# Side-chain substitutions in a minibinder against a *Dyadobacter* sigma-70 factor

Target, RNA polymerase sigma-70 factor from *Dyadobacter* (possibly a single domain): MRVSYEPPLFDDQLAASLLRDDEKAFSEIYNRYWQRLYVFALSKLNDETGAEETIQTVFVDLWQKRRRNQIDNLSSYLYKAVKNKCIDHIRQRLVKDRHEEFLLNTFVDEDMGTEELLALQELKAVIDLSMKQLPEKTREIFKLSRLDGLSVREVSLALSVPQRTVEYHLAHALKVMRGCLRDFIVFGGN

Starting minibinder, 64 residues: MKEKELKKRIDQLPMNEEGRKKAERVANALIKGLRKNPDSEELSDLMIIFADVVKEELKEEKKQ

Structure prediction before any mutation:
Amino acid sequence: MRVSYEPPLFDDQLAASLLRDDEKAFSEIYNRYWQRLYVFALSKLNDETGAEETIQTVFVDLWQKRRRNQIDNLSSYLYKAVKNKCIDHIRQRLVKDRHEEFLLNTFVDEDMGTEELLALQELKAVIDLSMKQLPEKTREIFKLSRLDGLSVREVSLALSVPQRTVEYHLAHALKVMRGCLRDFIVFGGN
Amino acid sequence: MKEKELKKRIDQLPMNEEGRKKAERVANALIKGLRKNPDSEELSDLMIIFADVVKEELKEEKKQ
């Protein structure tokens, strides 16, 4: 089907129609997103076959899990799904490089010391708290950009917001996280 | 690569000795954890966030 639709307003309707097993809605989602998602996957994998397989898997999963998914934002869901598959693919490639790194670090103490474990648990607690303090939009933008590796432009497109808005939210997220970590790390010990 | 840069940035932060030891302990724990479990999304996320905060602290200190 060739239709000149590009309105973000229909994404919520398409996602809702998936719950009703609407194959036309699924085809429209595929047609709307497959090229953008492919370009994103290719930029992460630099492997055309891997990128194609990733896109196929993402859309098969979208259809198969359509009744189990809570899709608040279709674009964000699809980009996150592609990102997760790209990470899996990259991790499989890194097994070879880990073997070489393991040889270089053969004598590293594999037991984390009690103080190091406690410090890591403390860091996790502080970061979890800071993430909960972020406004929902700020948290979503931070996760997509910093944790999931999307560029500012990719986040802007995925969420339909200006790039300068994405940059503002990233700076805000970092400011909140700095505040939460200062008593823990930078200022250390009262 | 990234491990060496993180430790170097921590050394540049204006901290008391106790704070620096804590920051170094956290960095070492993240490095060891990722070497043992490089597939850990949680540890990777923690490392990214911690490194970002350290970098931003250095950036703010240089403004003064």

The site is largely helical. The binder's second helix lies along the target's Met112 to Leu123, while its third crosses Ile127, Phe142, Leu147, Met177 and Leu181, a nonpolar surface bordered by arginines. Throughout, residues numbered up to 64 are the binder's, and all higher numbers are the target's.

All structures here are computer models, and effects on binding are predicted from them rather than measured. Each mutant is made from, and compared with, the best design so far.

## V26M/E57Y

V26M/E57Y is predicted to impair binding severely. In the starting design, Val26 rests against Ala119, Leu123 and Ile185, and Glu57 forms salt bridges with Arg178 and Arg182. Tyrosine cannot supply that negative charge, but the mutant has no reliable placement, so the cause is uncertain.

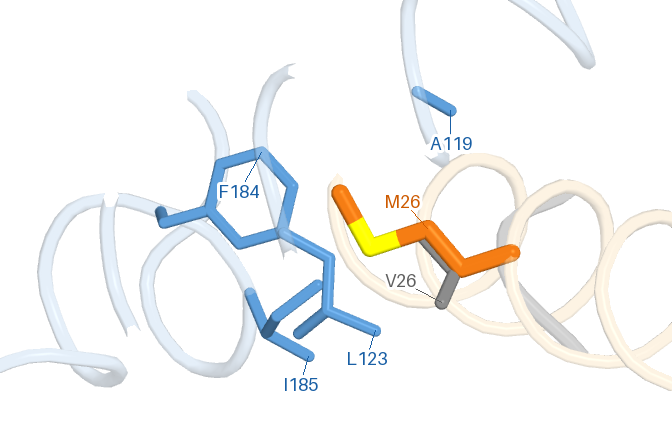
V26M overlaid on the earlier pose near Ala119, Leu123 and Ile185, with the old side chain gray, the new one orange and target residues blue. These views use one predicted model apiece and draw its polar contacts as dashes; the text counts only contacts that most of the models share.

## V26Y/V53I

V26Y/V53I is expected to be a stronger binder. Tyr26 retains the valine's partners, reaches Phe184 and hydrogen-bonds to Glu122, while Ile53 keeps Met177, Arg178 and Leu181. The pose shifts, and Arg25 replaces Lys22 in the salt bridge to Glu122. Both larger side chains plausibly cover more nonpolar surface, and both are carried forward.

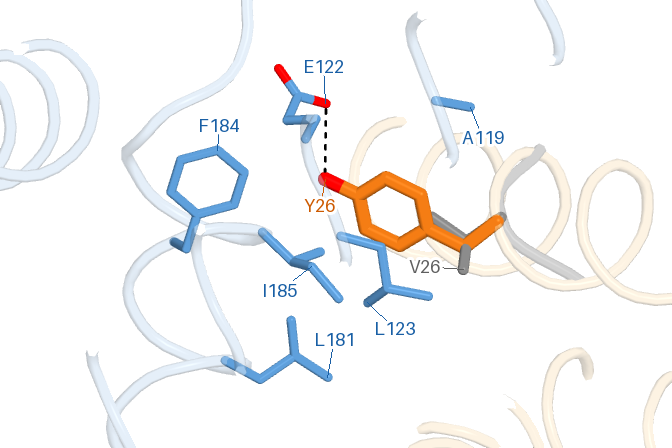
V26Y near Glu122, Leu123 and Phe184, with the old binder overlaid on the new pose.

## L43R/L46V

L43R/L46V is predicted to weaken binding sharply, and its position on the target is unresolved. Leu43 normally touches Leu120, and Leu46 lies against Lys124 and Ile127. Introducing a charge at one hydrophobic contact while shortening the other probably disrupts packing.

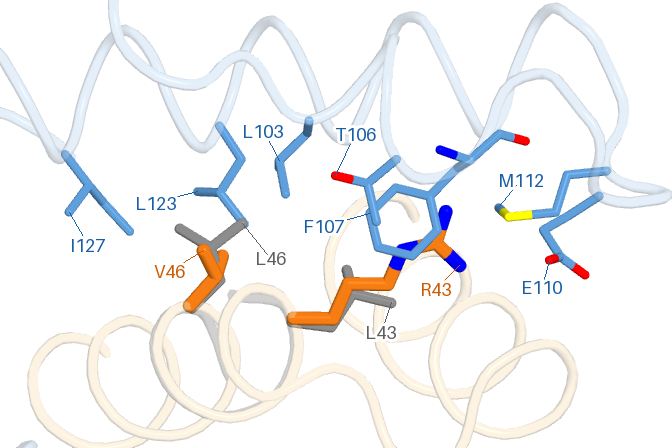
L43R and L46V overlaid on the earlier pose near Phe107, Leu123 and Ile127.

## K36L/S40H/D52L

K36L/S40H/D52L is predicted to improve binding. Leu36 gives up the lysine's salt bridge to Asp111, keeps Met112 and gains Phe107. Where Ser40 had no persistent partner, His40 meets Phe102 and Thr106 and hydrogen-bonds to the threonine. Leu52 trades the aspartate's salt bridge with Arg146 for packing against that residue and Phe142.

The added packing appears to outweigh two lost ion pairs, although no single substitution can be credited. This becomes the best design so far.

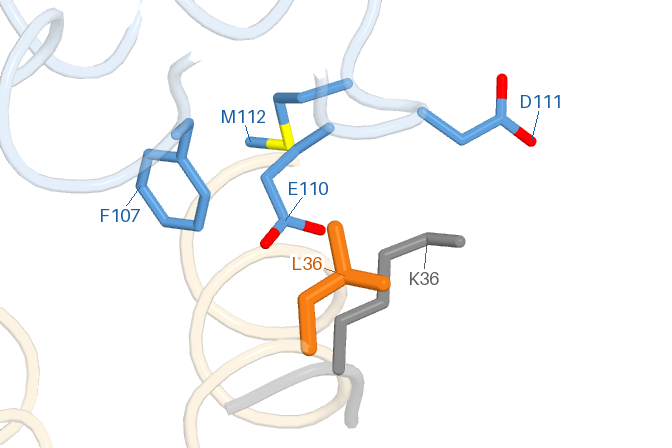
K36L beside Phe107, Asp111 and Met112.

## H40Q/L46V/E60D

H40Q/L46V/E60D is expected to be a weaker binder. Gln40 preserves the histidine's contacts and hydrogen bond, Val46 adds Leu123 to Lys124 and Ile127, and Asp60 turns a contact with Arg178 into a salt bridge. These interactions do not explain the decline.

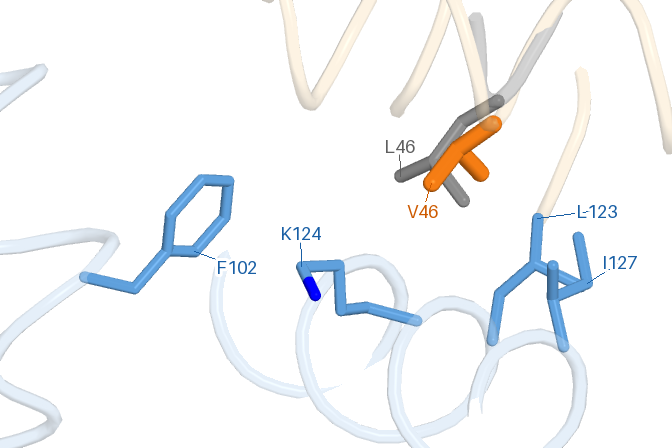
L46V beside Leu123, Lys124 and Ile127.

## A23D/A29Y/E56Y

For A23D/A29Y/E56Y, the prediction is much weaker binding, with no dependable docked structure. Beforehand, Ala23 grazes Ile185, Ala29 sits against Glu116 and Leu120, and Glu56 contacts Leu174 and Arg178. Tyrosine may crowd position 29, though a new charge near Ile185 or a lost one near Arg178 could also matter.

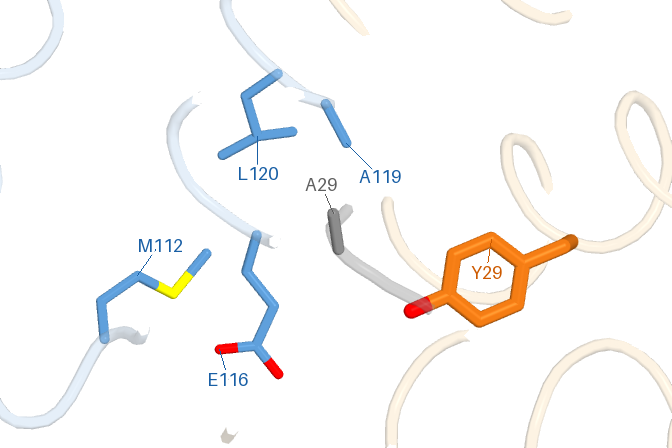
A29Y overlaid on the earlier pose near Glu116, Ala119 and Leu120.

## L46S/I49S/E56Q

L46S/I49S/E56Q is predicted to impair binding greatly, and the complex cannot be modelled with confidence. Leu46 and Ile49 share Ile127, and Ile49 also covers Phe142 and Leu147. Two small, polar serines would probably leave this patch poorly filled, while Gln56 removes a negative charge beside Arg178.

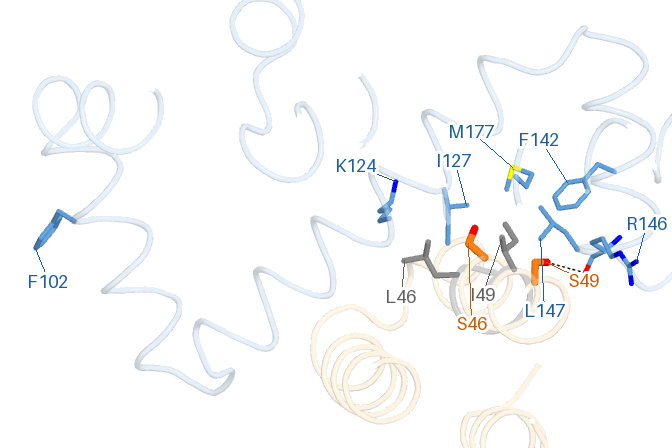
L46S and I49S near Ile127, Phe142 and Leu147.

## I53N/E57L

I53N/E57L is expected to be a far weaker binder. Asn53 hydrogen-bonds to the backbone of Arg178 but puts a polar amide between Met177 and Leu181, where isoleucine sat. Leu57 still touches Arg178 and Arg182, yet loses both salt bridges. Each position seems to keep its neighbours while losing the chemistry that suits them.

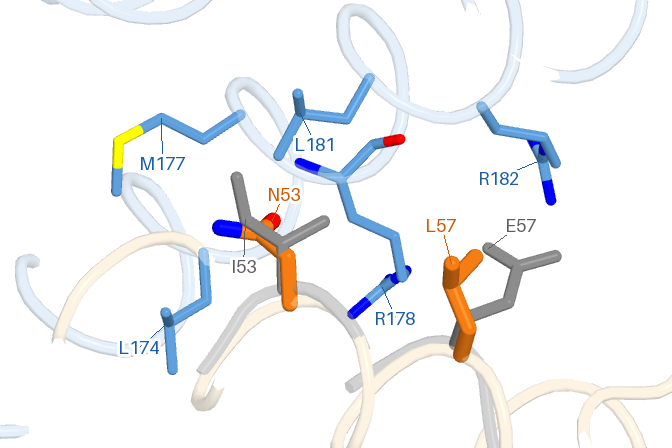
I53N and E57L among Met177, Arg178, Leu181 and Arg182.

## R25F/Y26I

R25F/Y26I is predicted to leave binding essentially unchanged, and is not kept. Phe25 replaces the arginine's salt bridges to Glu115 and Glu122 with packing against Glu115, Glu116 and Ala119. Ile26 only brushes Ala119 and Leu123, which the tyrosine contacted firmly. The new ring may offset these losses, suggesting that neither Arg25 nor Tyr26 is indispensable.

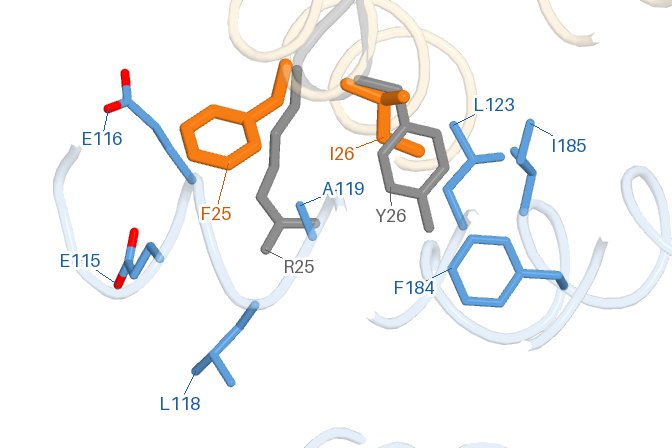
R25F and Y26I near Glu115, Ala119 and Leu123.

## L36V/D45F/E60A

L36V/D45F/E60A is predicted to weaken binding. Val36 falls short of the leucine's partners, Phe107 and Met112, and Ala60 scarcely reaches Arg178. Phe45 adds Ile127 to the aspartate's contact with Leu147, but Ile48 and Ile49 lose Leu147, and His40 loses its hydrogen bond. One larger side chain apparently fails to compensate for two shorter ones.

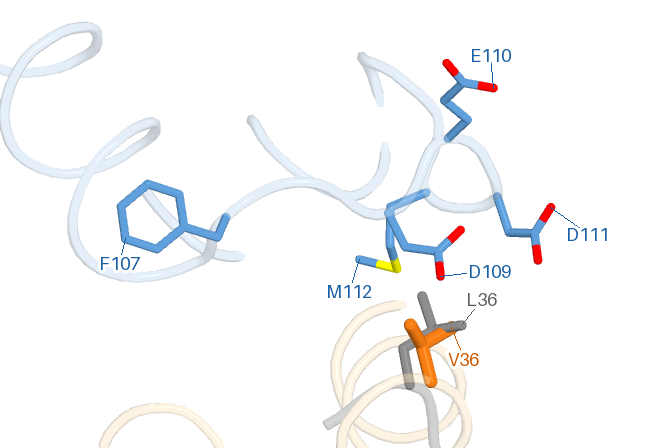
L36V beside Phe107, Asp111 and Met112.

## M15F/I53E

M15F/I53E is expected to be a much weaker binder, with no trustworthy pose. Met15 previously touched Ile185 from a loop, and the effect of a rigid ring there is unknown. Glu53 would bring a charge against Met177 and Leu181, which, together with the asparagine mutant, suggests that position 53 prefers a nonpolar residue.

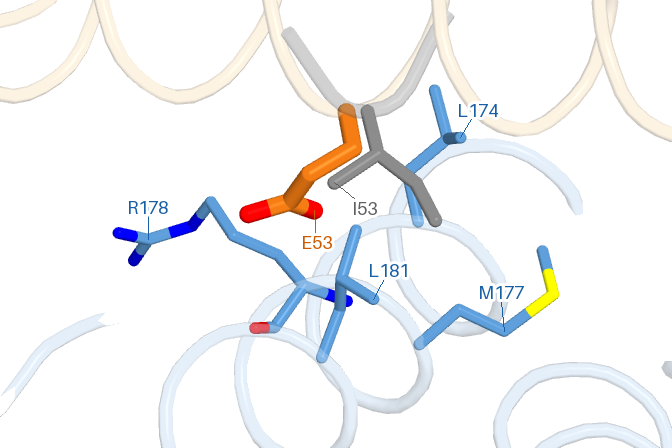
I53E overlaid on the earlier pose near Met177, Arg178 and Leu181.

## K22Q/E42I

K22Q/E42I is predicted to impair binding substantially. Despite lying near the like-charged Arg91, Lys22 hydrogen-bonds to the Phe184 backbone and rests on Ile185, whereas Gln22 makes only glancing contacts. Ile42 keeps the glutamate's Phe102 contact and adds Lys124, but Ile48 loses Leu147 and Leu52 loses Phe142. The lysine's interactions may be worth more than relief from repulsion.

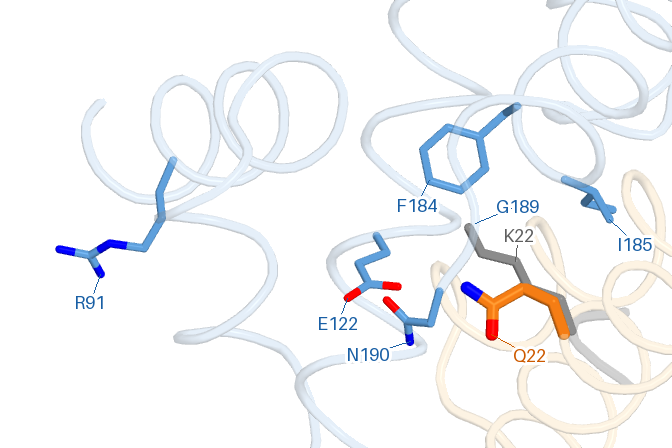
K22Q near Arg91, Phe184 and Ile185.

## K32H/G33L

A large loss of binding is predicted for K32H/G33L. His32 hydrogen-bonds to Glu116 but lacks the lysine's salt bridge, its Met112 contact and its hydrogen bond to the Asp111 backbone. Leu33 presses on Phe107 and Met112, which glycine hardly touched, while Leu36 loses Met112 and His40 loses its hydrogen bond. The added bulk may displace existing contacts.

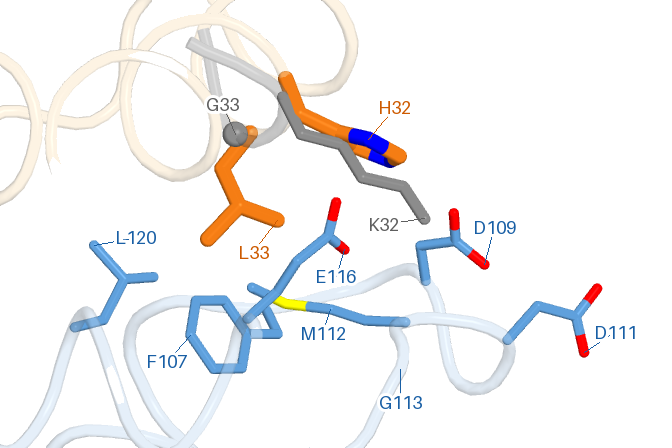
K32H and G33L near Phe107, Asp111, Met112 and Glu116.

## K22T/Y26G

K22T/Y26G is predicted to weaken binding markedly. Thr22 contacts Phe184 and Ile185 without the lysine's backbone hydrogen bond. Gly26 all but abandons Ala119 and Leu123, and Arg25 loses both salt bridges. Glycine probably leaves a gap and may also destabilize the helix.

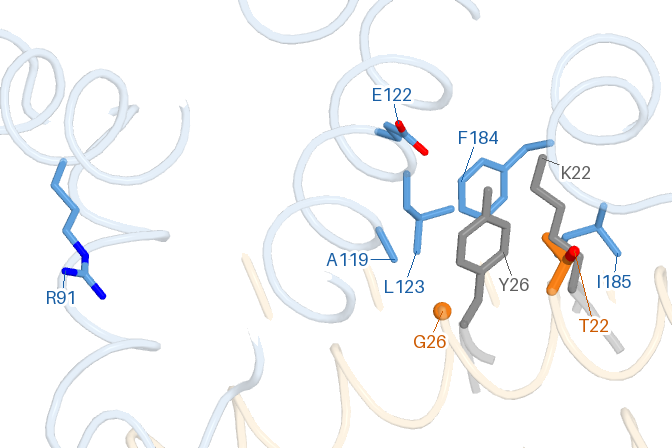
K22T and Y26G near Ala119, Leu123, Phe184 and Ile185.

## A23Y/E61S

A23Y/E61S is predicted to strengthen binding, and both substitutions are kept. Tyr23 lies against Ile185, which alanine only skimmed, while neither glutamate nor serine at position 61 holds a steady target contact. Better coverage of Ile185 is the likelier explanation, though the two substitutions are not tested separately.

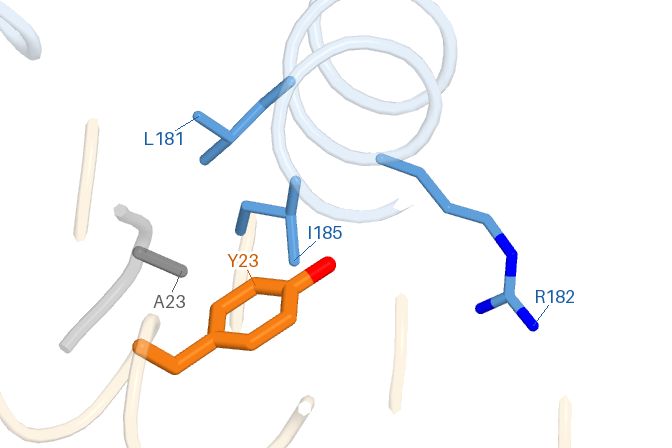
A23Y beside Leu181, Arg182 and Ile185.

## The final design

The best design overall carries A23Y/V26Y/K36L/S40H/D52L/V53I/E61S. Its interface is modelled with confidence, and it is expected to be a far stronger binder than the starting design.

Final sequence: MKEKELKKRIDQLPMNEEGRKKYERYANALIKGLRLNPDHEELSDLMIIFALIVKEELKESKKQ

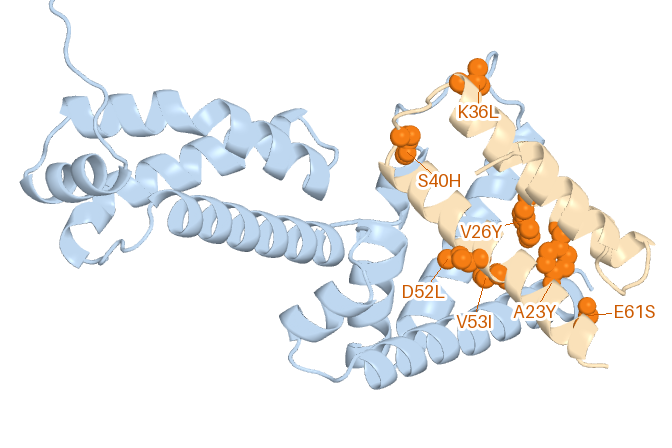
The final complex, with the target pale blue, the binder pale orange and side chains that differ from the start shown as orange spheres.

## What the target wants from a binder

The predictions favor a hydrophobic core of Leu30, Leu43, Leu46, Ile49, Phe50 and Ile53, covering the target from Leu120 and Ile127 to Met177 and Leu181. They also favor extending it, with tyrosines at 23 and 26 near Ile185, leucine at 36 against Phe107 and Met112, histidine at 40 against Phe102 and Thr106, and leucine at 52 against Phe142. Position 26 appears to need a side chain, though not necessarily an aromatic one.

At the rim, the favored designs keep Lys22 and Lys32, which hydrogen-bond to the target backbone, and glutamates at 56, 57 and 60 around Arg178. Salt bridges from positions 25, 36 and 52 appear replaceable by packing.

Although every mutant combines several substitutions, the predictions argue against polar or charged residues at 43, 46, 49 and 53, shortening Leu36 or Leu46, glycine at 26, and added bulk at 29 or 33.